# Mutating a nanobody against Yersinia type II secretion system protein N

The target, type II secretion system protein N from Yersinia (possibly a single domain): MNSIGEIDNAPLYHGDLKLVGVLKHTDESKSIAIIDTGMEQKTYFIGDVIENINIFLVKIFIDKITISDGTTYYSLILLE

The starting nanobody, numbered sequentially along its chain: EVQLVESGGGLVQAGGSLRLSCVASGISIDGKALAWYRQPPGNERDWVATISRSGTYYADSVKGRFTVSRDNAKNTLYLQMNSLEPEDTATYYCWDFRNFIWGQGTLVTVSS

Predicted starting complex, target first:
């Protein structure tokens, strides 16, 4: 199975997380996403986990991120 | 060409320990996010552990028993598995967040 296609084209996330900022860097390990968990806004690097809900950050794009619950990928679109 | 090669799997009795290795080639793992997943027989592939720029993270089912680490000089990701249970039986894969590449996997069988 082509994992890149699943990550790049993941269906929309319908939960409580909101993507409120992205800083895209040419070195992906330095890119960050700012995510509002409903309780706080925090910065995340690729591979980081939102611990209370076991959702982890898979990939950062200019206008969205891909997240996962360990089984399924979802897209989270950057708020205006 | 980027490759990940897992090793260190085998047959072990419950309560035992194993250390898995994932040797990367074609990329440096230094500062990069990498993960371990496992696929139990007849089941979906499940997340196990991640090492990222910020730290290490674990699935609840392995927390306290498994430790992920890396050796940048050997370009190798490790998974130290202690207090193994029959439910840990699976093929273990390493995963590269940057290139979205799986290794071929290494089988761990935990007998009761």
């Amino acid at each position: 199975m082509n994992s890149i296609g699943e990550i790049d084209n993941a269906p929309l996330y319908h939960g409580d997380l909101k993507l409120v900022g992205v800083l895209k860097h040419t070195d992906e390990s330095k890119s960050i996403a700012i995510i509002d968990t409903g309780m706080e806004q925090k910065t995340y690097f690729i591979g980081d986990v939102i611990e209370n809900i076991n959702i982890f950050l898979v990939k950062i794009f200019i206008d969205k991120i891909t997240i996962s619950d360990g089984t399924t990928y979802y897209s989270l679109i950057l708020l205006e | 060409e980027v490759q990940l090669v897992e090793s260190g799997g085998g047959l072990v009795q419950a309560g035992g320990s194993l250390r898995l290795s994932c040797v990367a080639s074609g990329i440096s793992i230094d500062g990069k996010a990498l993960a371990w997943y496992r696929q139990p027989p007849g089941n979906e592939r499940d997340w196990v552990a991640t090492i990222s720029r910020s730290g290490t993270y674990y699935a609840d089912s392995v927390k306290g028993r498994f430790t992920v680490s890396r050796d940048n000089a050997k370009n190798t990701l490790y998974l130290q598995m202690n207090s193994l249970e029959p439910e840990d039986t699976a093929t273990y894969y390493c995963w590269d967040f940057r290139n979205f590449i799986w290794g071929q996997g290494t089988l761990v069988t935990v007998s009761s």

All structures here are computed, and every effect on binding is a prediction drawn from them, not a measurement.

## p.Tyr57Trp + p.Trp95Glu

What happens with tryptophan at position 57 in CDR2 and glutamate at 95 in CDR3?

Predicted affinity falls. In the parent sequence, the best design so far, Tyr57 hydrogen-bonds to target Asp48 and rests against Asp48 and Val49, while binder Trp95 covers target Ser3 and Ile7. A charge beside that isoleucine may be costly, but the candidate cannot be placed reliably.

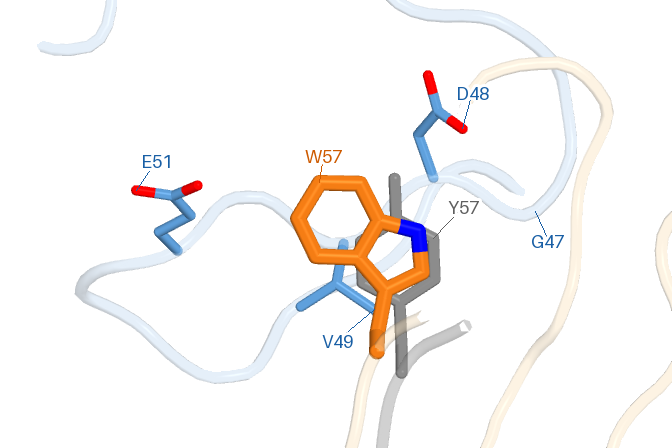
p.Tyr57Trp near target Asp48 and Val49, with the old side chain gray, the new one orange and target residues blue. In every panel, a dashed line is a polar contact in that particular model; a bond that most other predictions lack is treated as absent in the text.

## p.Tyr57Lys + p.Arg98Leu + p.Phe100His

How does lysine in CDR2 fare alongside leucine and histidine in CDR3?

This candidate is expected to be a weaker binder. The mutations replace Tyr57, the ring of Phe100, which lies against target Ile4, Ile7 and Lys59, and binder Arg98, which only grazes target Glu28. The new pose is uncertain, and no single mutation can be blamed.

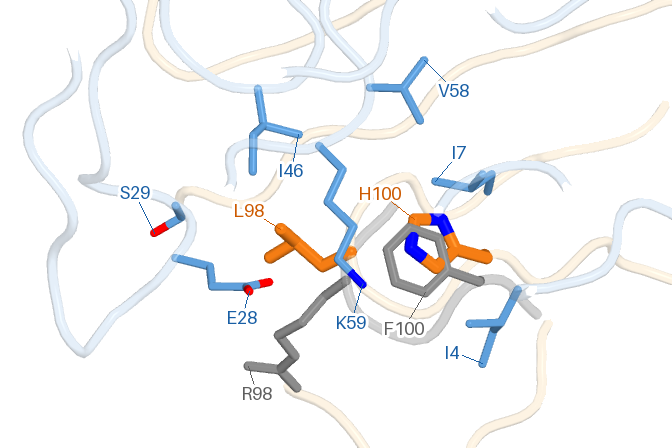
p.Phe100His + p.Arg98Leu, with target Ile4, Ile7, Glu28 and Lys59.

## p.Lys32Arg + p.Tyr57Phe

What do conservative mutations in CDR1 and CDR2 do?

Predicted affinity is about level, and the parent sequence stays. Arg32 loses the lysine's salt bridge to target Asp27 and hydrogen bond to Ser29. Binder Phe57 still touches target Asp48 and Val49 but has no hydroxyl to bond with, and framework Trp47 releases target Gly70. These polar links seem dispensable in this combination.

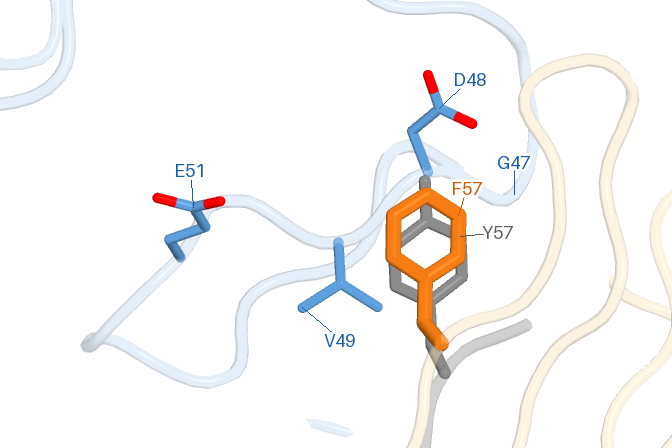
p.Tyr57Phe beside target Asp48 and Val49.

## p.Gly31Asn + p.Phe100Asn

What follows from putting asparagine in both CDR1 and CDR3?

The predicted effect is negative. Gly31 only skims target Ser29, whereas binder Phe100 covers target Ile4 and Ile7. An amide plausibly suits that greasy patch less well, though the pose is unreliable and losing glycine's flexibility could also matter.

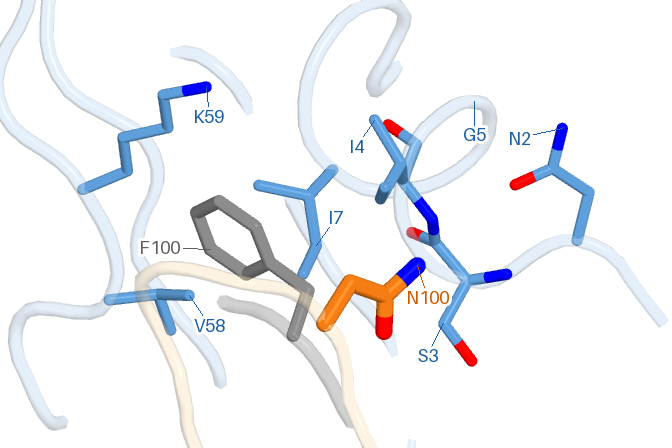
p.Phe100Asn laid onto the parent's pose, near target Ile4, Ile7 and Lys59.

## p.Ala33Lys

How does a lysine at CDR1 position 33 affect binding?

Predicted affinity falls sharply. The methyl group of Ala33 sits against target Ile46. No dependable pose emerges for the candidate, but a long, charged side chain probably fits poorly in this small nonpolar contact.

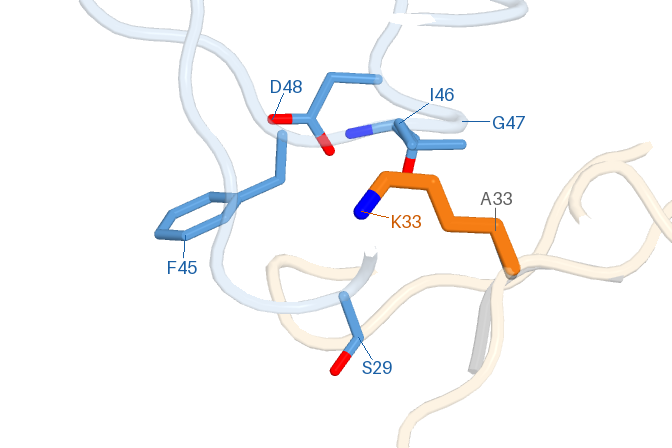
p.Ala33Lys laid onto the parent's pose, near target Phe45 and Ile46.

## p.Ser52Asn

What if CDR2 serine 52 becomes asparagine?

Predicted affinity rises, and this candidate becomes the parent sequence. Asn52 keeps serine's contact with target Gly47 and hydrogen bond to Asp48, and adds a bond to the backbone of target Ile46. The amide's longer reach likely explains the gain. Elsewhere, framework Asp46 bonds to target Thr71 and framework Trp102 meets target Met1, while binder Lys32 and Trp95 release target Ser29 and Ser3, respectively.

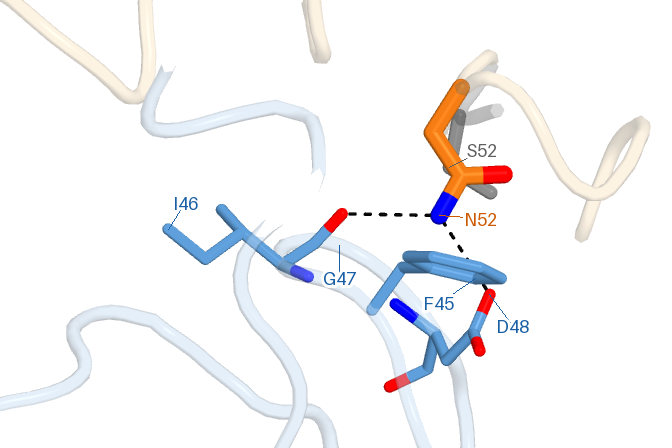
p.Ser52Asn with target Ile46, Gly47 and Asp48.

## p.Arg53Leu + p.Phe100Pro

What comes of leucine in CDR2 together with proline in CDR3?

The candidate is predicted to bind far more tightly, and both mutations carry forward. Leu53 keeps arginine's contact with target Phe45 and adds Lys30. Binder Pro100 gives up target Lys59 but still covers Ile4 and Ile7, and it settles against target Ser3 with a backbone-to-backbone hydrogen bond.

Nearby, binder Ile101 meets target Asn2, and binder Trp102 pairs its backbone with target Met1. Proline may shape CDR3 to lie along the target's N-terminal segment, although this candidate does not separate the two mutations.

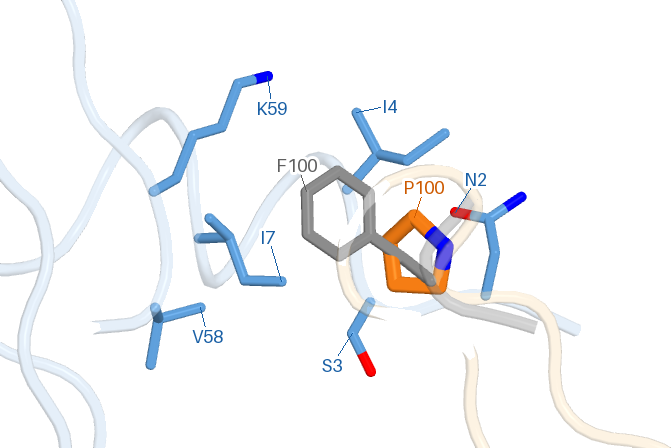
p.Phe100Pro with target Ser3, Ile4 and Ile7.

## p.Asn52Ser + p.Leu53Arg

What happens when CDR2 returns to its starting sequence?

Predicted affinity falls steeply. Ser52 bonds to target Asp48 but not the Ile46 backbone, and binder Arg53 keeps target Phe45 but loses Lys30. Binder Pro100 also loses its bond to target Ser3, suggesting that the fit of CDR3 depends partly on CDR2.

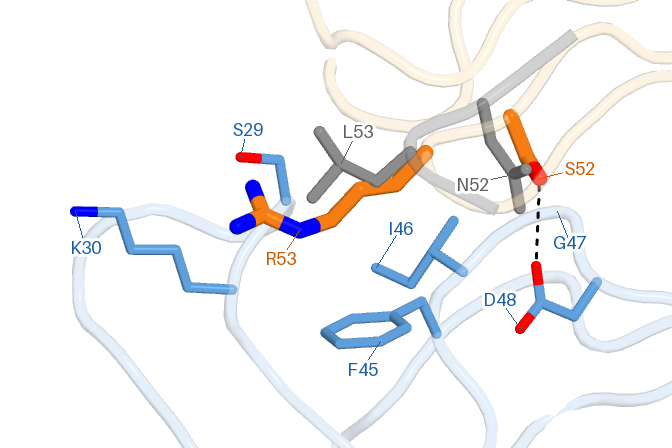
p.Asn52Ser + p.Leu53Arg, with target Lys30, Phe45, Ile46 and Asp48.

## p.Lys32Ser + p.Tyr57Asn

How do smaller polar residues fare in CDR1 and CDR2?

A much weaker binder is expected. Ser32 gives up the salt bridge to target Asp27 and merely brushes Ser29. Binder Asn57 touches target Val49 but loses Asp48 entirely. Since the earlier Arg32 and Phe57 candidate tolerated losing the salt bridge and hydroxyl, the missing ring is the likelier cause.

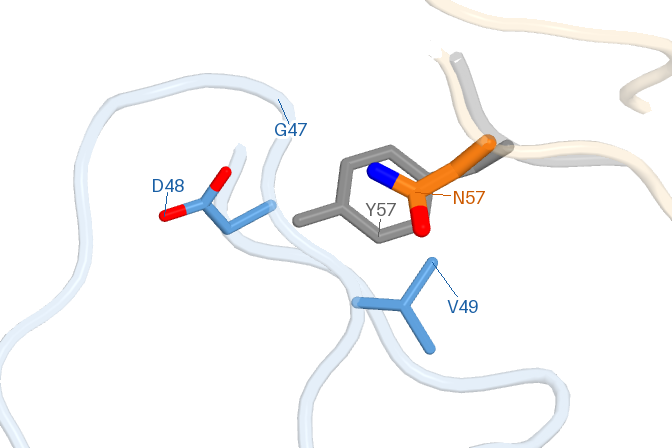
p.Tyr57Asn beside target Asp48 and Val49.

## p.Pro100Tyr + p.Ile101Leu

What do tyrosine and leucine do at neighboring CDR3 positions?

The predicted effect is strongly negative. Tyr100 covers target Ile4 and Ile7 and hydrogen-bonds to Lys59, but the backbone bonds to target Ser3 and Met1 vanish, and binder Leu101 loses hold of target Asn2. A new side-chain bond apparently cannot replace that backbone pairing.

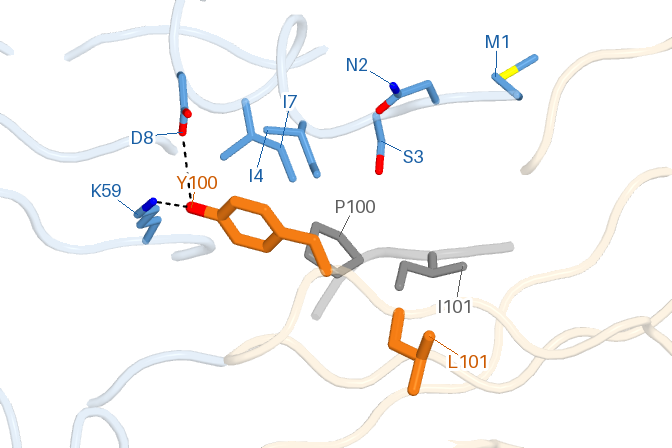
p.Pro100Tyr + p.Ile101Leu, with target Met1, Asn2, Ser3 and Lys59.

## p.Phe97Ile + p.Pro100Tyr

What if that tyrosine comes with isoleucine at CDR3 position 97?

The candidate is predicted to bind far more weakly. In the parent sequence, Phe97 spans target Ile46, Gly47, Phe56 and Val58, a largely hydrophobic surface that isoleucine may fill poorly. The proline goes too, and the pose is too uncertain to reveal new contacts.

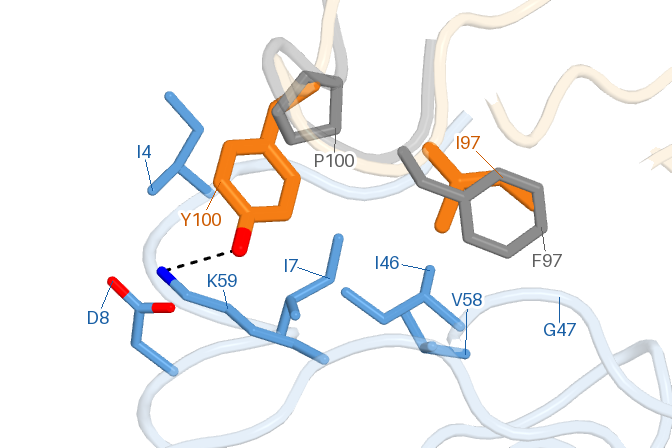
p.Pro100Tyr + p.Phe97Ile, with target Ile4, Ile7, Ile46 and Val58.

## p.Leu53Phe + p.Ser54Gln + p.Arg98Tyr

How do phenylalanine and glutamine in CDR2 combine with tyrosine in CDR3?

This candidate is expected to be a stronger binder and becomes the parent sequence. Phe53 and Gln54 both lean on target Phe45, giving up target Lys30 and a hydrogen bond to Asp48, respectively. Binder Tyr98 extends arginine's contact with target Glu28 to Ser29 and Ile46. Broader packing may outweigh the losses, which include the binder's Lys32 salt bridge, but no mutation earns the credit alone.

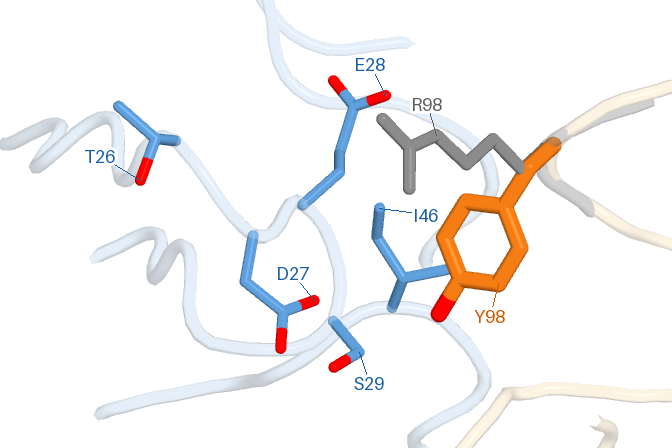
p.Arg98Tyr with target Glu28, Ser29 and Ile46.

## p.Tyr57Lys + p.Phe97Ile + p.Ile101Tyr

What results from replacing the rings at 57 and 97 while adding one at 101?

Predicted affinity falls a long way. The parent's residues engage target Asp48 and Val49, the Phe56 surface, and Asn2, respectively. Disturbing all these areas could explain the drop, but without a trustworthy pose the new contacts are unknown.

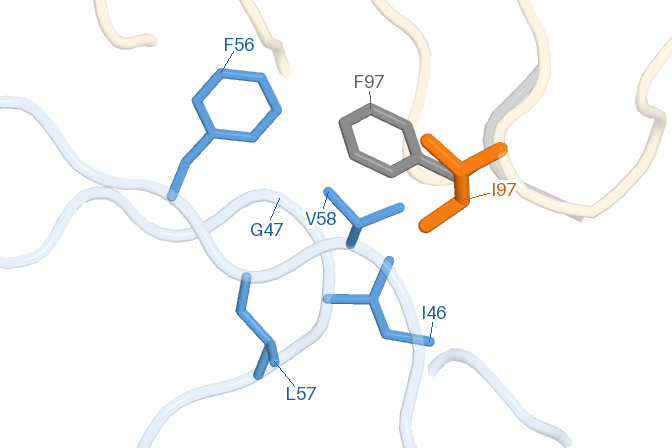
p.Phe97Ile laid onto the parent's pose, near target Ile46, Phe56 and Val58.

## p.Phe97Thr

What does threonine alone do at CDR3 position 97?

The predicted effect is large and negative. The ring covering target Ile46, Gly47, Phe56 and Val58 is gone, and the candidate finds no convincing placement. Threonine is probably too small and polar for this surface.

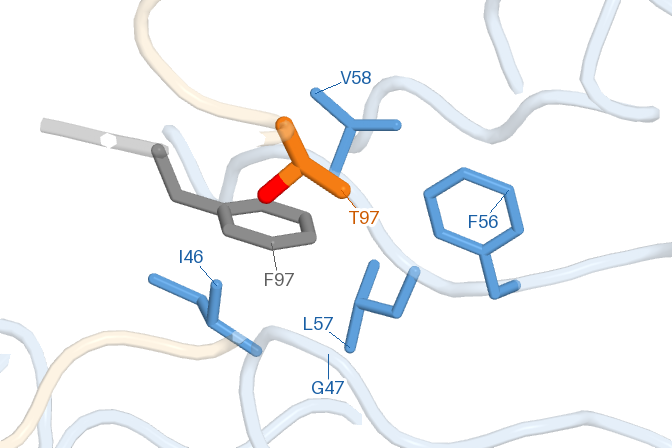
p.Phe97Thr with target Ile46, Phe56 and Val58.

## p.Thr50Ala

What if CDR2 threonine 50 is shortened to alanine?

The candidate is predicted to bind more weakly. Thr50 rests on target Gly47, which alanine scarcely reaches. Glycine has no side chain, so the binder likely must supply the bulk. Binder Lys32 regains its salt bridge to target Asp27 without making up the difference.

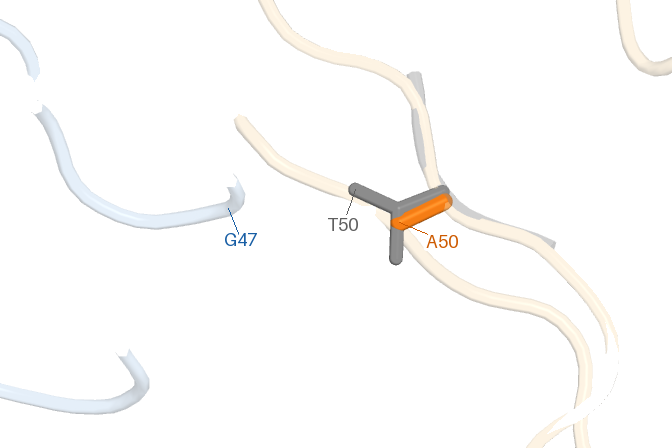
p.Thr50Ala opposite target Gly47.

## p.Gln54Asn + p.Tyr57Thr

How does CDR2 respond to shorter side chains at 54 and 57?

Predicted affinity falls markedly. Asn54 trades contact with target Phe45 for a hydrogen bond to Asp48. Binder Thr57 retains only target Val49, which framework Trp47 no longer touches. This again suggests that position 57 benefits from a ring, though either mutation may contribute.

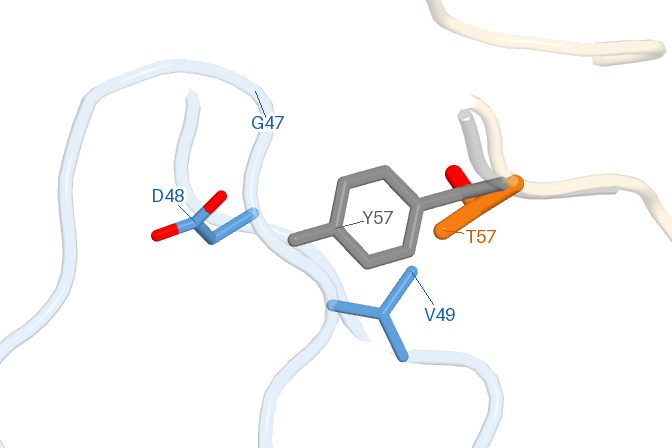
p.Tyr57Thr beside target Asp48 and Val49.

## p.Thr50Pro

What does proline do at CDR2 position 50?

The candidate is expected to be a far weaker binder. Pro50 only grazes target Gly47 and Val49. Framework Asp46 and Trp47 lose their hydrogen bonds to target Thr71 and Gly70, although binder Gln54 gains one to target Asp48. Proline's constrained backbone may shift how the neighboring framework sits.

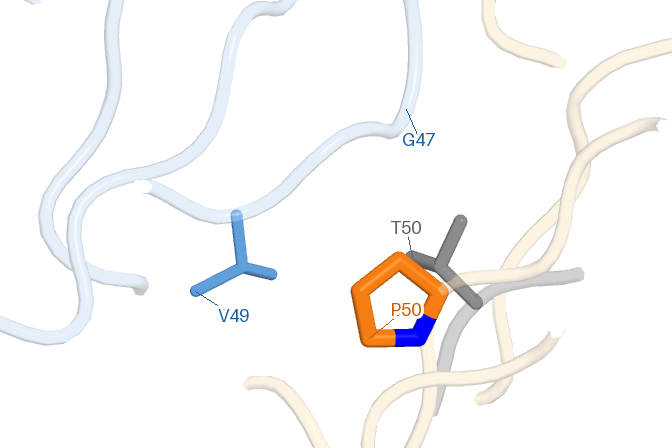
p.Thr50Pro with target Gly47 and Val49.

## p.Asn52Ser

What happens if only position 52 returns to serine?

Predicted affinity falls, so asparagine stays. Ser52 touches target Gly47 and bonds to Asp48 but misses the Ile46 backbone. Binder Gln54 gains a bond to target Asp48, yet CDR3 loses its bond to target Ser3 and its contact with Asn2. The result mirrors the forward mutation and supports a role for the amide's reach.

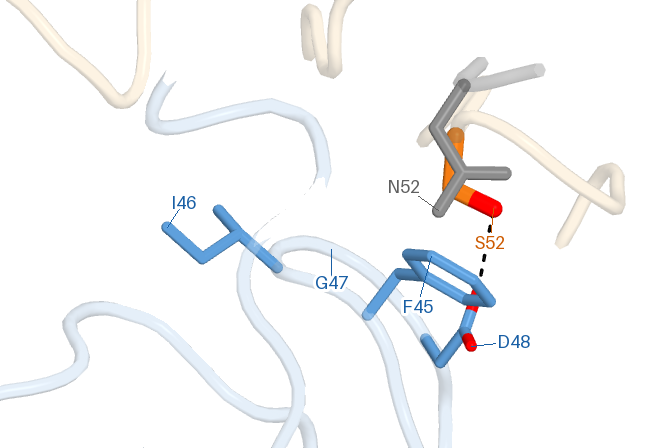
p.Asn52Ser with target Ile46, Gly47 and Asp48.

## Which design comes out best?

The best candidate carries p.Ser52Asn + p.Arg53Phe + p.Ser54Gln + p.Arg98Tyr + p.Phe100Pro. It is predicted to bind far more tightly than the starting nanobody, with a confidently modeled interface.

Its sequence: EVQLVESGGGLVQAGGSLRLSCVASGISIDGKALAWYRQPPGNERDWVATINFQGTYYADSVKGRFTVSRDNAKNTLYLQMNSLEPEDTATYYCWDFYNPIWGQGTLVTVSS

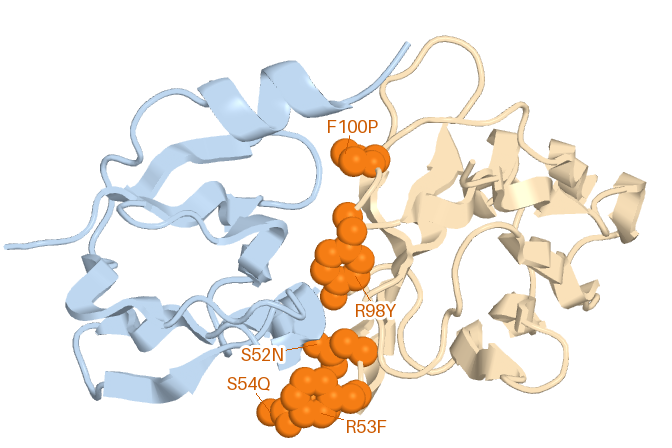
The whole final complex, with the target pale blue, the binder pale orange and side chains that differ from the start as orange spheres.

## What does this target want from a binder?

In CDR3, the predictions favor a large hydrophobic ring at 97, over target Ile46, Phe56 and Val58. They also favor Pro100 and Ile101, which with framework Trp102 follow the target's N-terminal segment, although neither position is tested alone.

In CDR2, they favor threonine's bulk at 50 against target Gly47, and asparagine at 52 to bridge the target's Ile46 backbone and Asp48. At binder position 57, a tyrosine-sized ring seems to matter more than its hydroxyl. Phe53 and Gln54, with CDR3 Tyr98, are favored as a group around target Phe45 and Ile46. Framework Trp47, never mutated, covers target Val49, Phe56 and Gly70.

The predictions disfavor lysine in place of the small Ala33, alanine or proline at 50, serine at 52, threonine at 97, and combinations that remove the ring at 57. Overall, they reward close packing and hydrogen bonds to the target's backbone more consistently than the salt bridge to target Asp27.